Designing a nanobody against a Methylococcales SmpA/OmlA lipoprotein

The target is a lipoprotein SmpA/OmlA domain-containing protein from Methylococcales, possibly a single domain of it: MLGLSGCSGGEADIGDLKSSIGMSKEEVEARFGKPQSSILEASIDHPGGYWVYKVKSGASCKLRFDLPPRVIGADC

The binder starts as this nanobody: QVQLQESGGGLVQAGGSLRLSCAVSGIIFSTYNMYWYRQAPGKQRELVAIIRTDGIALYADSAKGRFTISRDNTKNTVYLQMDNLKPEDTAVYYCNAGRGLTRYWGQGTQVTVSS

Predicted starting complex, target first:
Amino acid sequence: MLGLSGCSGGEADIGDLKSSIGMSKEEVEARFGKPQSSILEASIDHPGGYWVYKVKSGASCKLRFDLPPRVIGADC
Amino acid sequence: QVQLQESGGGLVQAGGSLRLSCAVSGIIFSTYNMYWYRQAPGKQRELVAIIRTDGIALYADSAKGRFTISRDNTKNTVYLQMDNLKPEDTAVYYCNAGRGLTRYWGQGTQVTVSS
């Protein structure tokens, strides 16, 4: 496998973000950089808020967080 | 020192009601969203209800129509009124306070619903 999922250079792809289940906010930021936007308001679908990342394809992905704030889903 | 102390759990027959309370100290209560979670034996913890700082209440599908979350900022207390209880509501119920990345958990209170 030749890193073809990979934009290792600054923008994540959809597969990378979907593989982030279980990561803390700190781990996500270390791996993928700062999110494009951060929503702290709680909802049933994201008790710990969510972050938005723009992926290489141009799509926006929502990383939803639980409590403690770990990724529970990526919706693109 | 932050404390979240749940109370009001116990044994109740199906169709009955319980009111859980969670008294909070050591934080500025009005600035925290308050959450109720539950965990049945052998199952993952699940969110039941949220009461936000702006007073908006949100419910998981399993709780809608039967449970009511409320808060009293003058008493630093969040409540969960549980009506029409079913055996599948049997679990340890936990309150949680959240603001940004800051989270505090209570110790839990057991709710057991018999048929």
């Amino acid at each position: 496998m030749l890193g073809l999922s990979g934009c290792s250079g600054g923008e994540a792809d959809i597969g990378d973000l979907k593989s982030s289940i279980g990561m803390s906010k700190e781990e996500v930021e270390a791996r993928f950089g700062k999110p494009q936007s951060s929503i702290l308001e709680a909802s049933i679908d994201h008790p710990g808020g969510y972050w938005v990342y723009k992926v290489k394809s141009g799509a926006s992905c929502k990383l939803r967080f639980d409590l403690p704030p770990r990724v529970i889903g990526a919706d693109c | 020192q932050v404390q979240l102390q749940e109370s009001g759990g116990g044994l109740v027959q199906a169709g009955g009601s319980l009111r859980l309370s969670c008294a909070v100290s050591g934080i500025i209560f009005s600035t925290y969203n308050m959450y109720w979670y539950r965990q049945a034996p052998g199952k993952q913890r699940e969110l039941v209800a949220i009461i936000r700082t702006d007073g908006i209440a949100l419910y998981a599908d399993s709780a809608k129509g039967r449970f009511t979350i409320s808060r009293d900022n003058t008493k630093n207390t969040v409540y969960l009124q549980m009506d029409n209880l079913k055996p599948e509501d049997t679990a340890v119920y936990y309150c949680n306070a959240g603001r940004g990345l800051t989270r505090y958990w209570g110790q839990g209170t057991q709710v057991t619903v018999s048929s």

The site centers on two target loops, Leu40 to Pro47 and Asp66 to Pro69, with a helix bearing Lys25 nearby. Binder Leu47, Ile50 and Leu58 meet the first loop, and Tyr35 spans both. Binder Tyr37, Arg103 and Trp105 gather around target Leu67, Arg45 forms a salt bridge with target Asp66, and Leu101 reaches target Lys25.

Numbering runs sequentially along each chain, without an antibody scheme. All structures and binding effects here come from computation rather than measurement. Each variant is compared with the parent sequence, the best design up to that point.

1. What does L101Y in CDR3 do? Predicted affinity is essentially unchanged. Tyrosine lies against target Lys25 as leucine does, so the ring and hydroxyl seem to add little in this setting. The starting design remains the parent sequence.

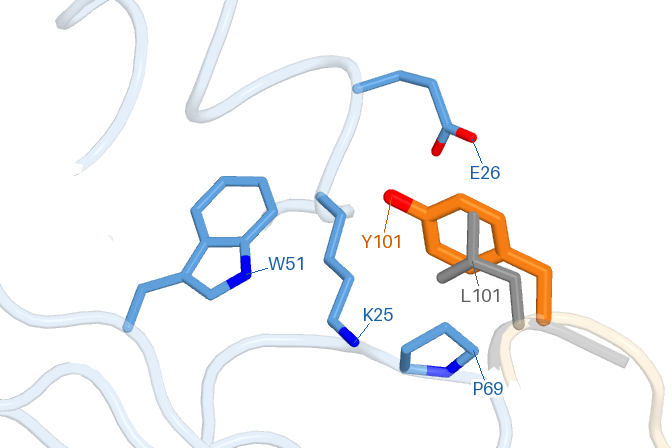
L101Y near target Lys25, Glu26, Trp51 and Pro69, with the old side chain gray, the new one orange and target residues blue. Each close-up shows one of several predicted models, with close polar atoms joined by dashes; the text follows the consensus of the predictions, so the two can differ.

2. How does R52K in CDR2 fare? Predicted affinity falls. Arg52 only grazes target Glu41 and Ala42, yet the lysine variant cannot be placed reliably. Since the positive charge is retained, arginine's reach or its broad hydrogen-bonding tip may matter.

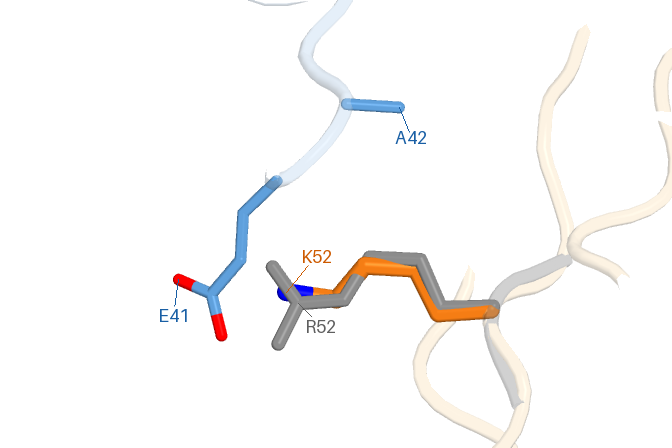
R52K laid onto the parent's pose, beside target Glu41 and Ala42.

3. What happens when I56R puts a charge into CDR2? The variant is predicted to bind more weakly. Ile56 has no consistent contact with the target and the variant's pose is uncertain, so contacts do not explain this result.

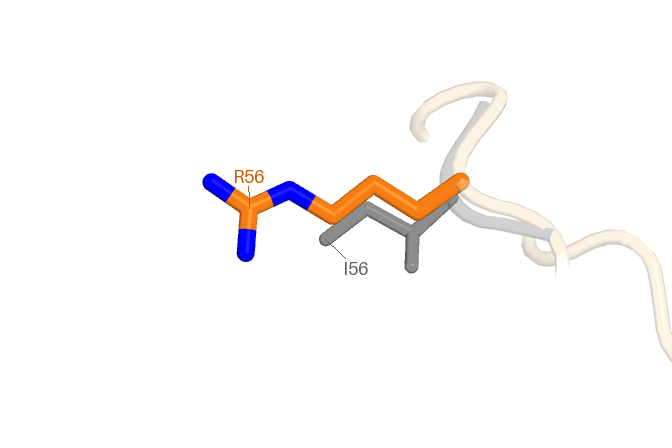
I56R laid onto the parent's pose, with no target residue close enough to draw.

4. What about L58I/L101S, spanning CDR2 and CDR3? This is a predicted loss. Leu58 rests on target Ser43 and Ile44, and Leu101 on target Lys25, whereas the variant has no dependable placement. Isoleucine branches closer to the backbone and serine offers little nonpolar surface, so either edit could disturb packing.

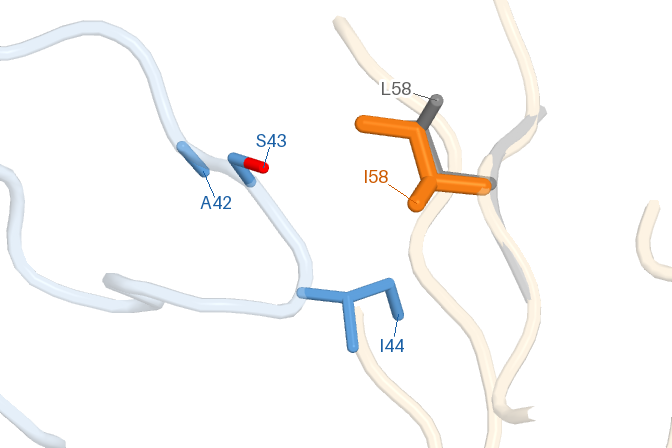
L58I overlaid on the parent's pose, near target Ala42, Ser43 and Ile44.

5. What follows from Y35F, which removes a hydroxyl in CDR1? Predicted binding weakens. Tyr35 touches target Ala42, Pro47 and Leu67 and hydrogen-bonds to the Pro47 backbone. Phenylalanine keeps the ring but cannot make that bond, which may be why no clear pose emerges.

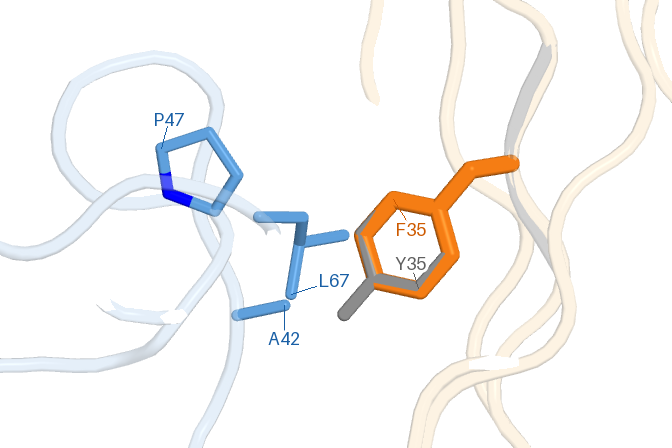
Y35F overlaid on the parent's pose, among target Ala42, Pro47 and Leu67.

6. How does the CDR2 pair I50Y/L58M compare? Predicted affinity drops. Ile50 covers target Ala42, Ser43 and Ile44, with Leu58 sharing the last two, while the variant's position is unresolved. A bulky ring or a more flexible methionine might fit this loop poorly, but their effects cannot be separated here.

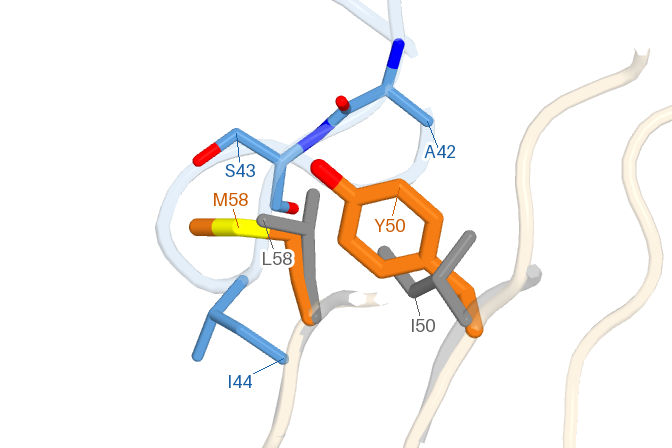
I50Y/L58M laid onto the parent's pose, along target Ala42, Ser43 and Ile44.

7. What comes of the adjacent CDR2 edits L58V/Y59I? The model predicts weaker binding. Leu58 contacts target Ser43 and Ile44, and Tyr59 merely brushes Ile44. Valine may be too short to replace leucine, though an uncertain pose and a second edit leave the cause open.

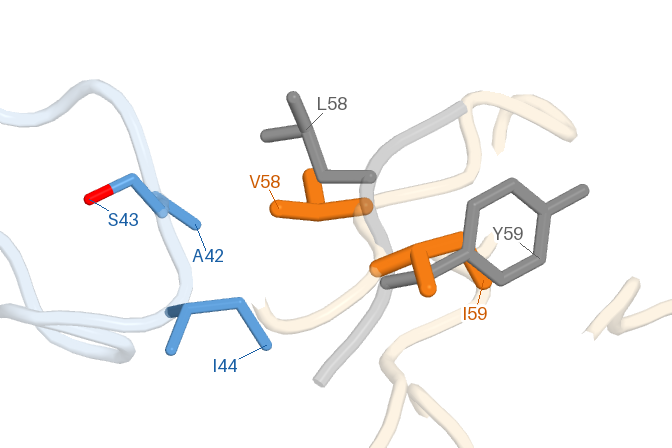
L58V/Y59I near target Ala42, Ser43 and Ile44.

8. What if R52T/R103N replaces two arginines with small, neutral residues? The result is a predicted loss. Arg52 sits at the edge of target Glu41 and Ala42, and Arg103 in CDR3 leans on target Leu67. The variant's contacts cannot be assigned, but reduced reach or charge at either position could contribute.

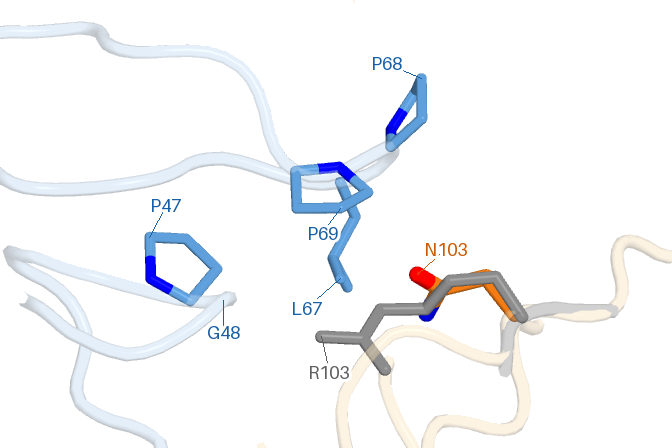
R103N laid onto the parent's pose, near target Pro47, Leu67, Pro68 and Pro69.

9. How does CDR1 respond to N33W/Y35I? Predicted affinity falls. Asn33 has only a glancing contact with target Ala42, and the variant lacks a settled pose. Isoleucine gives up Tyr35's ring and its bond to target Pro47, while tryptophan adds considerable bulk. Either change may be responsible.

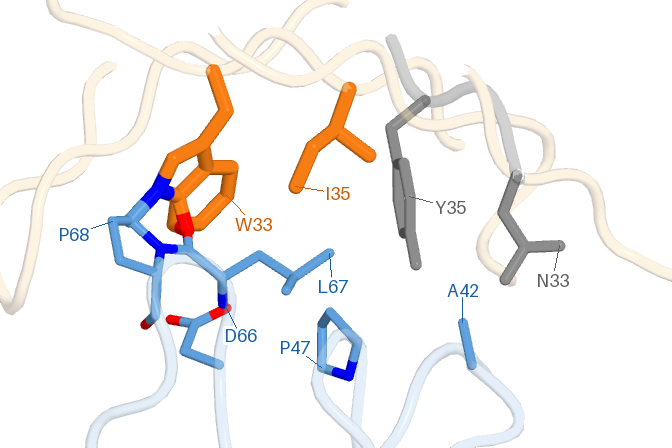
N33W/Y35I near target Ala42, Pro47, Asp66, Leu67 and Pro68.

10. What does an aromatic ring do in R52Y? This variant is expected to bind more weakly. No reliable arrangement replaces arginine's light contact with target Glu41 and Ala42. Together with R52K, this suggests that neither positive charge nor size alone substitutes for arginine.

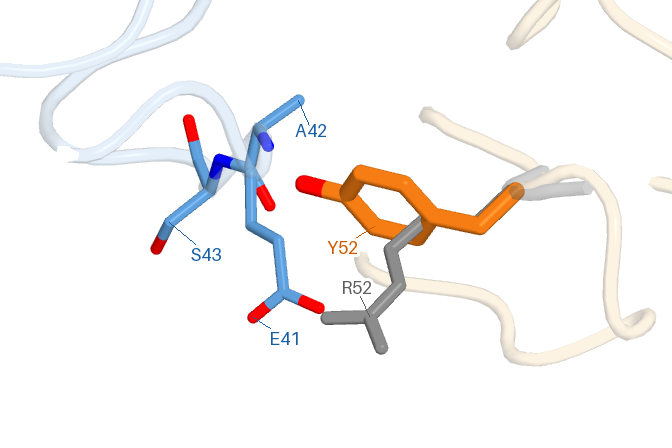
R52Y overlaid on the parent's pose, beside target Glu41, Ala42 and Ser43.

11. Where does N96M/G100F in CDR3 lead? It leads to a predicted loss. Asn96 skims target Leu67 and Gly100 skims target Leu40, but the larger, nonpolar replacements yield no well-defined complex. Crowding or an altered loop shape is possible, though these faint contacts say little.

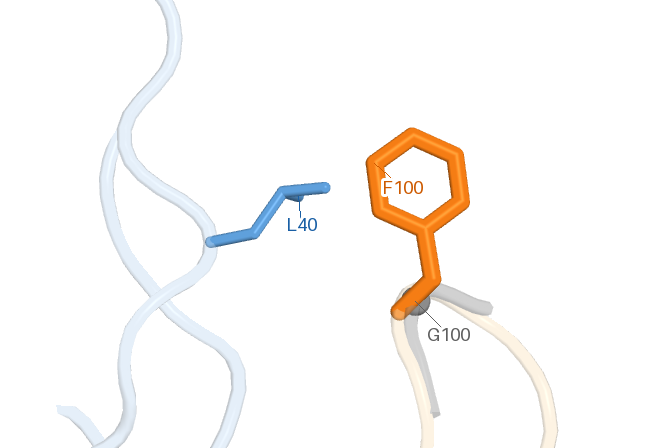
G100F laid onto the parent's pose, near target Leu40.

12. And I50L/G100A, in CDR2 and CDR3? Computed affinity declines. Leucine changes the branching of the side chain facing target Ala42 to Ile44, and alanine restricts the backbone near target Leu40. Either could matter, and the variant's placement is too uncertain to tell.

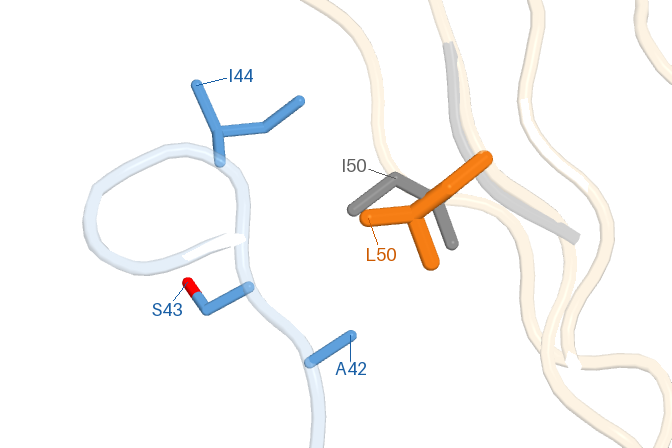
I50L overlaid on the parent's pose, along target Ala42, Ser43 and Ile44.

13. How does a flexible side chain fare in Y35M? Binding is predicted to weaken. Methionine lacks the flat ring that meets target Pro47 and Leu67, as well as the hydroxyl, and no firm pose results. Every replacement tried here removes that hydroxyl, which points to a role for the Pro47 backbone bond.

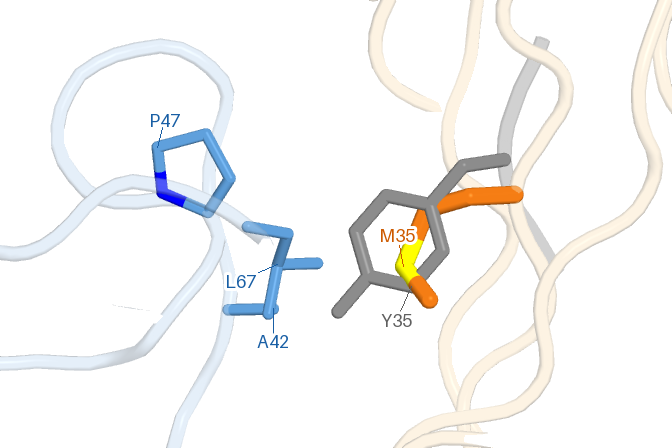
Y35M among target Ala42, Pro47 and Leu67.

14. What is the effect of R103Y in CDR3? Predicted affinity rises. Where arginine rests on target Leu67, tyrosine lies against target Pro68 and Pro69. Aromatic faces pair well with proline rings, a plausible reason for the gain. Binder Tyr37 also acquires a hydrogen bond to target Asp66, and binder Trp105 a contact with Pro68. This variant becomes the parent sequence.

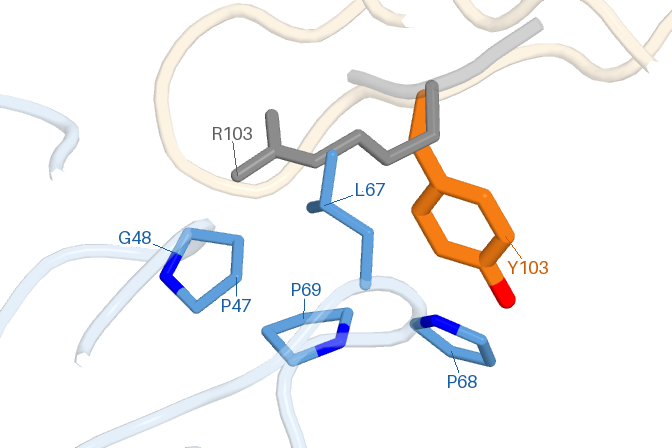
R103Y near target Pro47, Leu67, Pro68 and Pro69.

15. What happens with L101E/Y103R? Predicted affinity falls sharply. Restoring arginine removes the ring from target Pro68 and Pro69, and the binder can no longer be placed with confidence. Glutamate might pair with target Lys25, but it sacrifices leucine's nonpolar surface and could be repelled by target Glu26 and Glu29. Each edit's share is unknown.

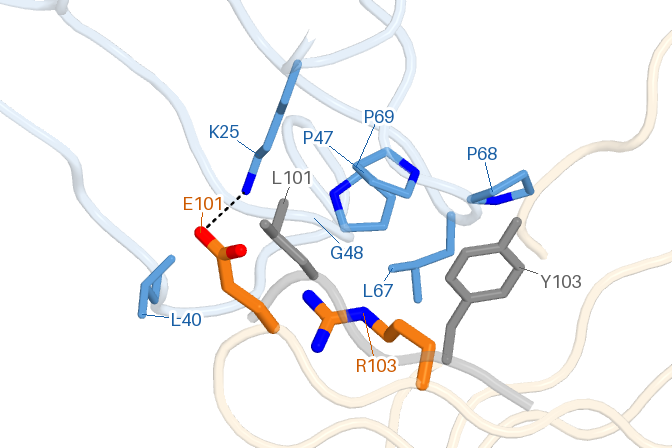
L101E/Y103R near target Lys25, Leu67, Pro68 and Pro69.

16. What happens at the same positions with L101Y/Y103W? The variant is predicted to bind more tightly. Leu101 contacts only target Lys25, whereas Tyr101 also meets target Glu26 and Trp51 and hydrogen-bonds to Glu29. Trp103 keeps both target prolines and adds Leu67, although binder Trp105 loses its contact with Pro68. Because L101Y alone makes no evident difference in the starting design, the gain may come from tryptophan or from the combination. Both edits pass into the parent sequence.

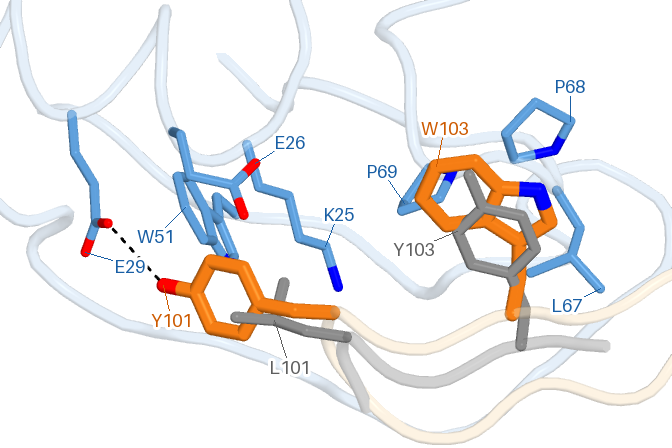
L101Y/Y103W with target Lys25, Glu26, Glu29, Trp51 and Leu67 to Pro69.

17. How does R52K/Y101S compare? It brings a large predicted loss. In this parent sequence, Arg52 lies against target Glu41 and Ala42 and forms a salt bridge with Glu41. Lysine keeps the bridge and trades the packing for a hydrogen bond to the Ala42 backbone. Ser101 hardly reaches target Lys25 and loses tyrosine's other partners. Elsewhere, binder Arg45 regains its salt bridge with target Asp66, while binder Ile50 loses touch with target Pro47. The contacts implicate Y101S, but R52K alone is also unfavorable in the starting design, so both may contribute.

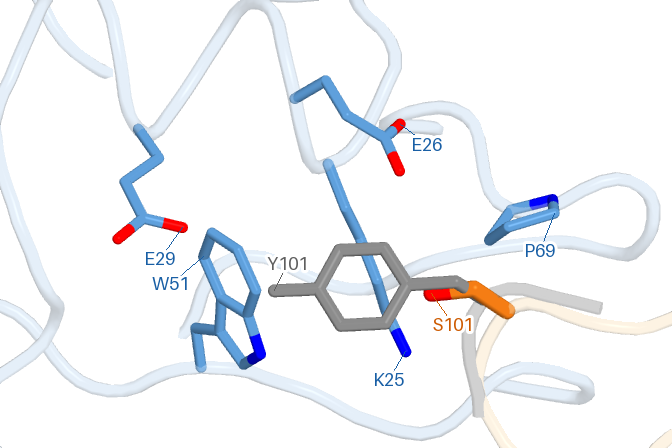
Y101S near target Lys25, Glu26, Glu29, Trp51 and Pro69.

18. What does I50Y do by itself? Predicted binding is far weaker. Ile50 fits against target Ala42, Ser43, Ile44 and Pro47, and with tyrosine no trustworthy pose remains. The long, rigid ring probably crowds a spot suited to a compact side chain. The parent sequence is retained.

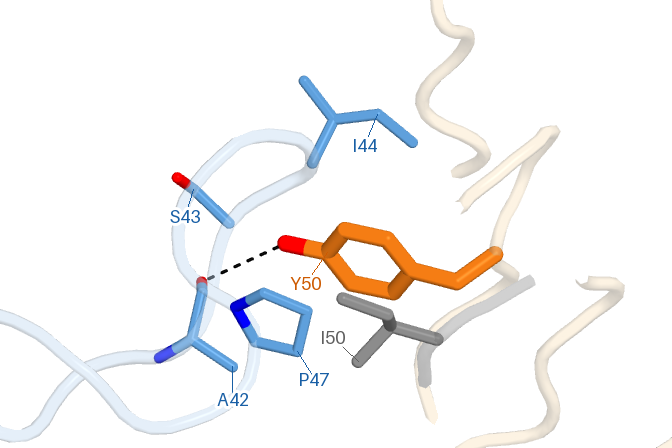
I50Y beside target Ala42, Ser43, Ile44 and Pro47.

The best design carries L101Y/R103W relative to the start and is predicted to bind far more tightly, with moderate confidence in its modelled interface. Its sequence is: QVQLQESGGGLVQAGGSLRLSCAVSGIIFSTYNMYWYRQAPGKQRELVAIIRTDGIALYADSAKGRFTISRDNTKNTVYLQMDNLKPEDTAVYYCNAGRGYTWYWGQGTQVTVSS

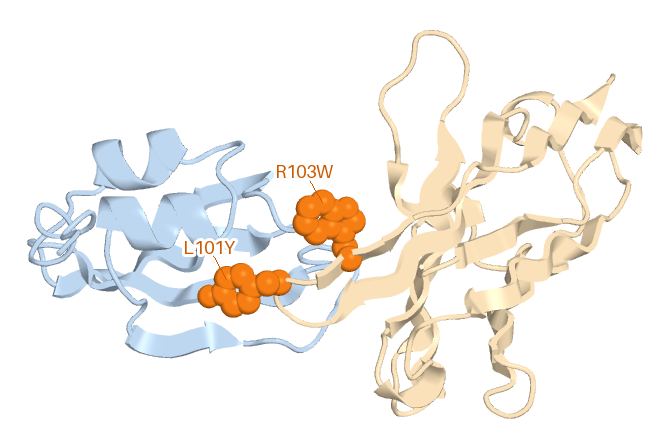
The final complex, with the target pale blue, the binder pale orange and the L101Y/R103W side chains as orange spheres.

Against this target, the predictions favor aromatic residues in CDR3. The clearest case is binder position 103, where a broad ring can cover target Pro68 and Pro69. Alongside Trp103, tyrosine at 101 reaches the target helix and Trp51 and offers its hydroxyl to Glu29.

They also favor keeping binder Tyr35 for its bond to the target Pro47 backbone, Ile50 and Leu58 for aliphatic packing around target Ile44, and Arg52 beside target Glu41. Framework Tyr37, Arg45 and Leu47 complete the modelled interface, though no variant tests them. The predictions argue against removing the hydroxyl at 35, placing tyrosine at 50, replacing Arg52 or putting arginine at 56. Small or acidic residues at 101 and substitutions at 58 also look unfavorable, but that evidence comes only from combined edits.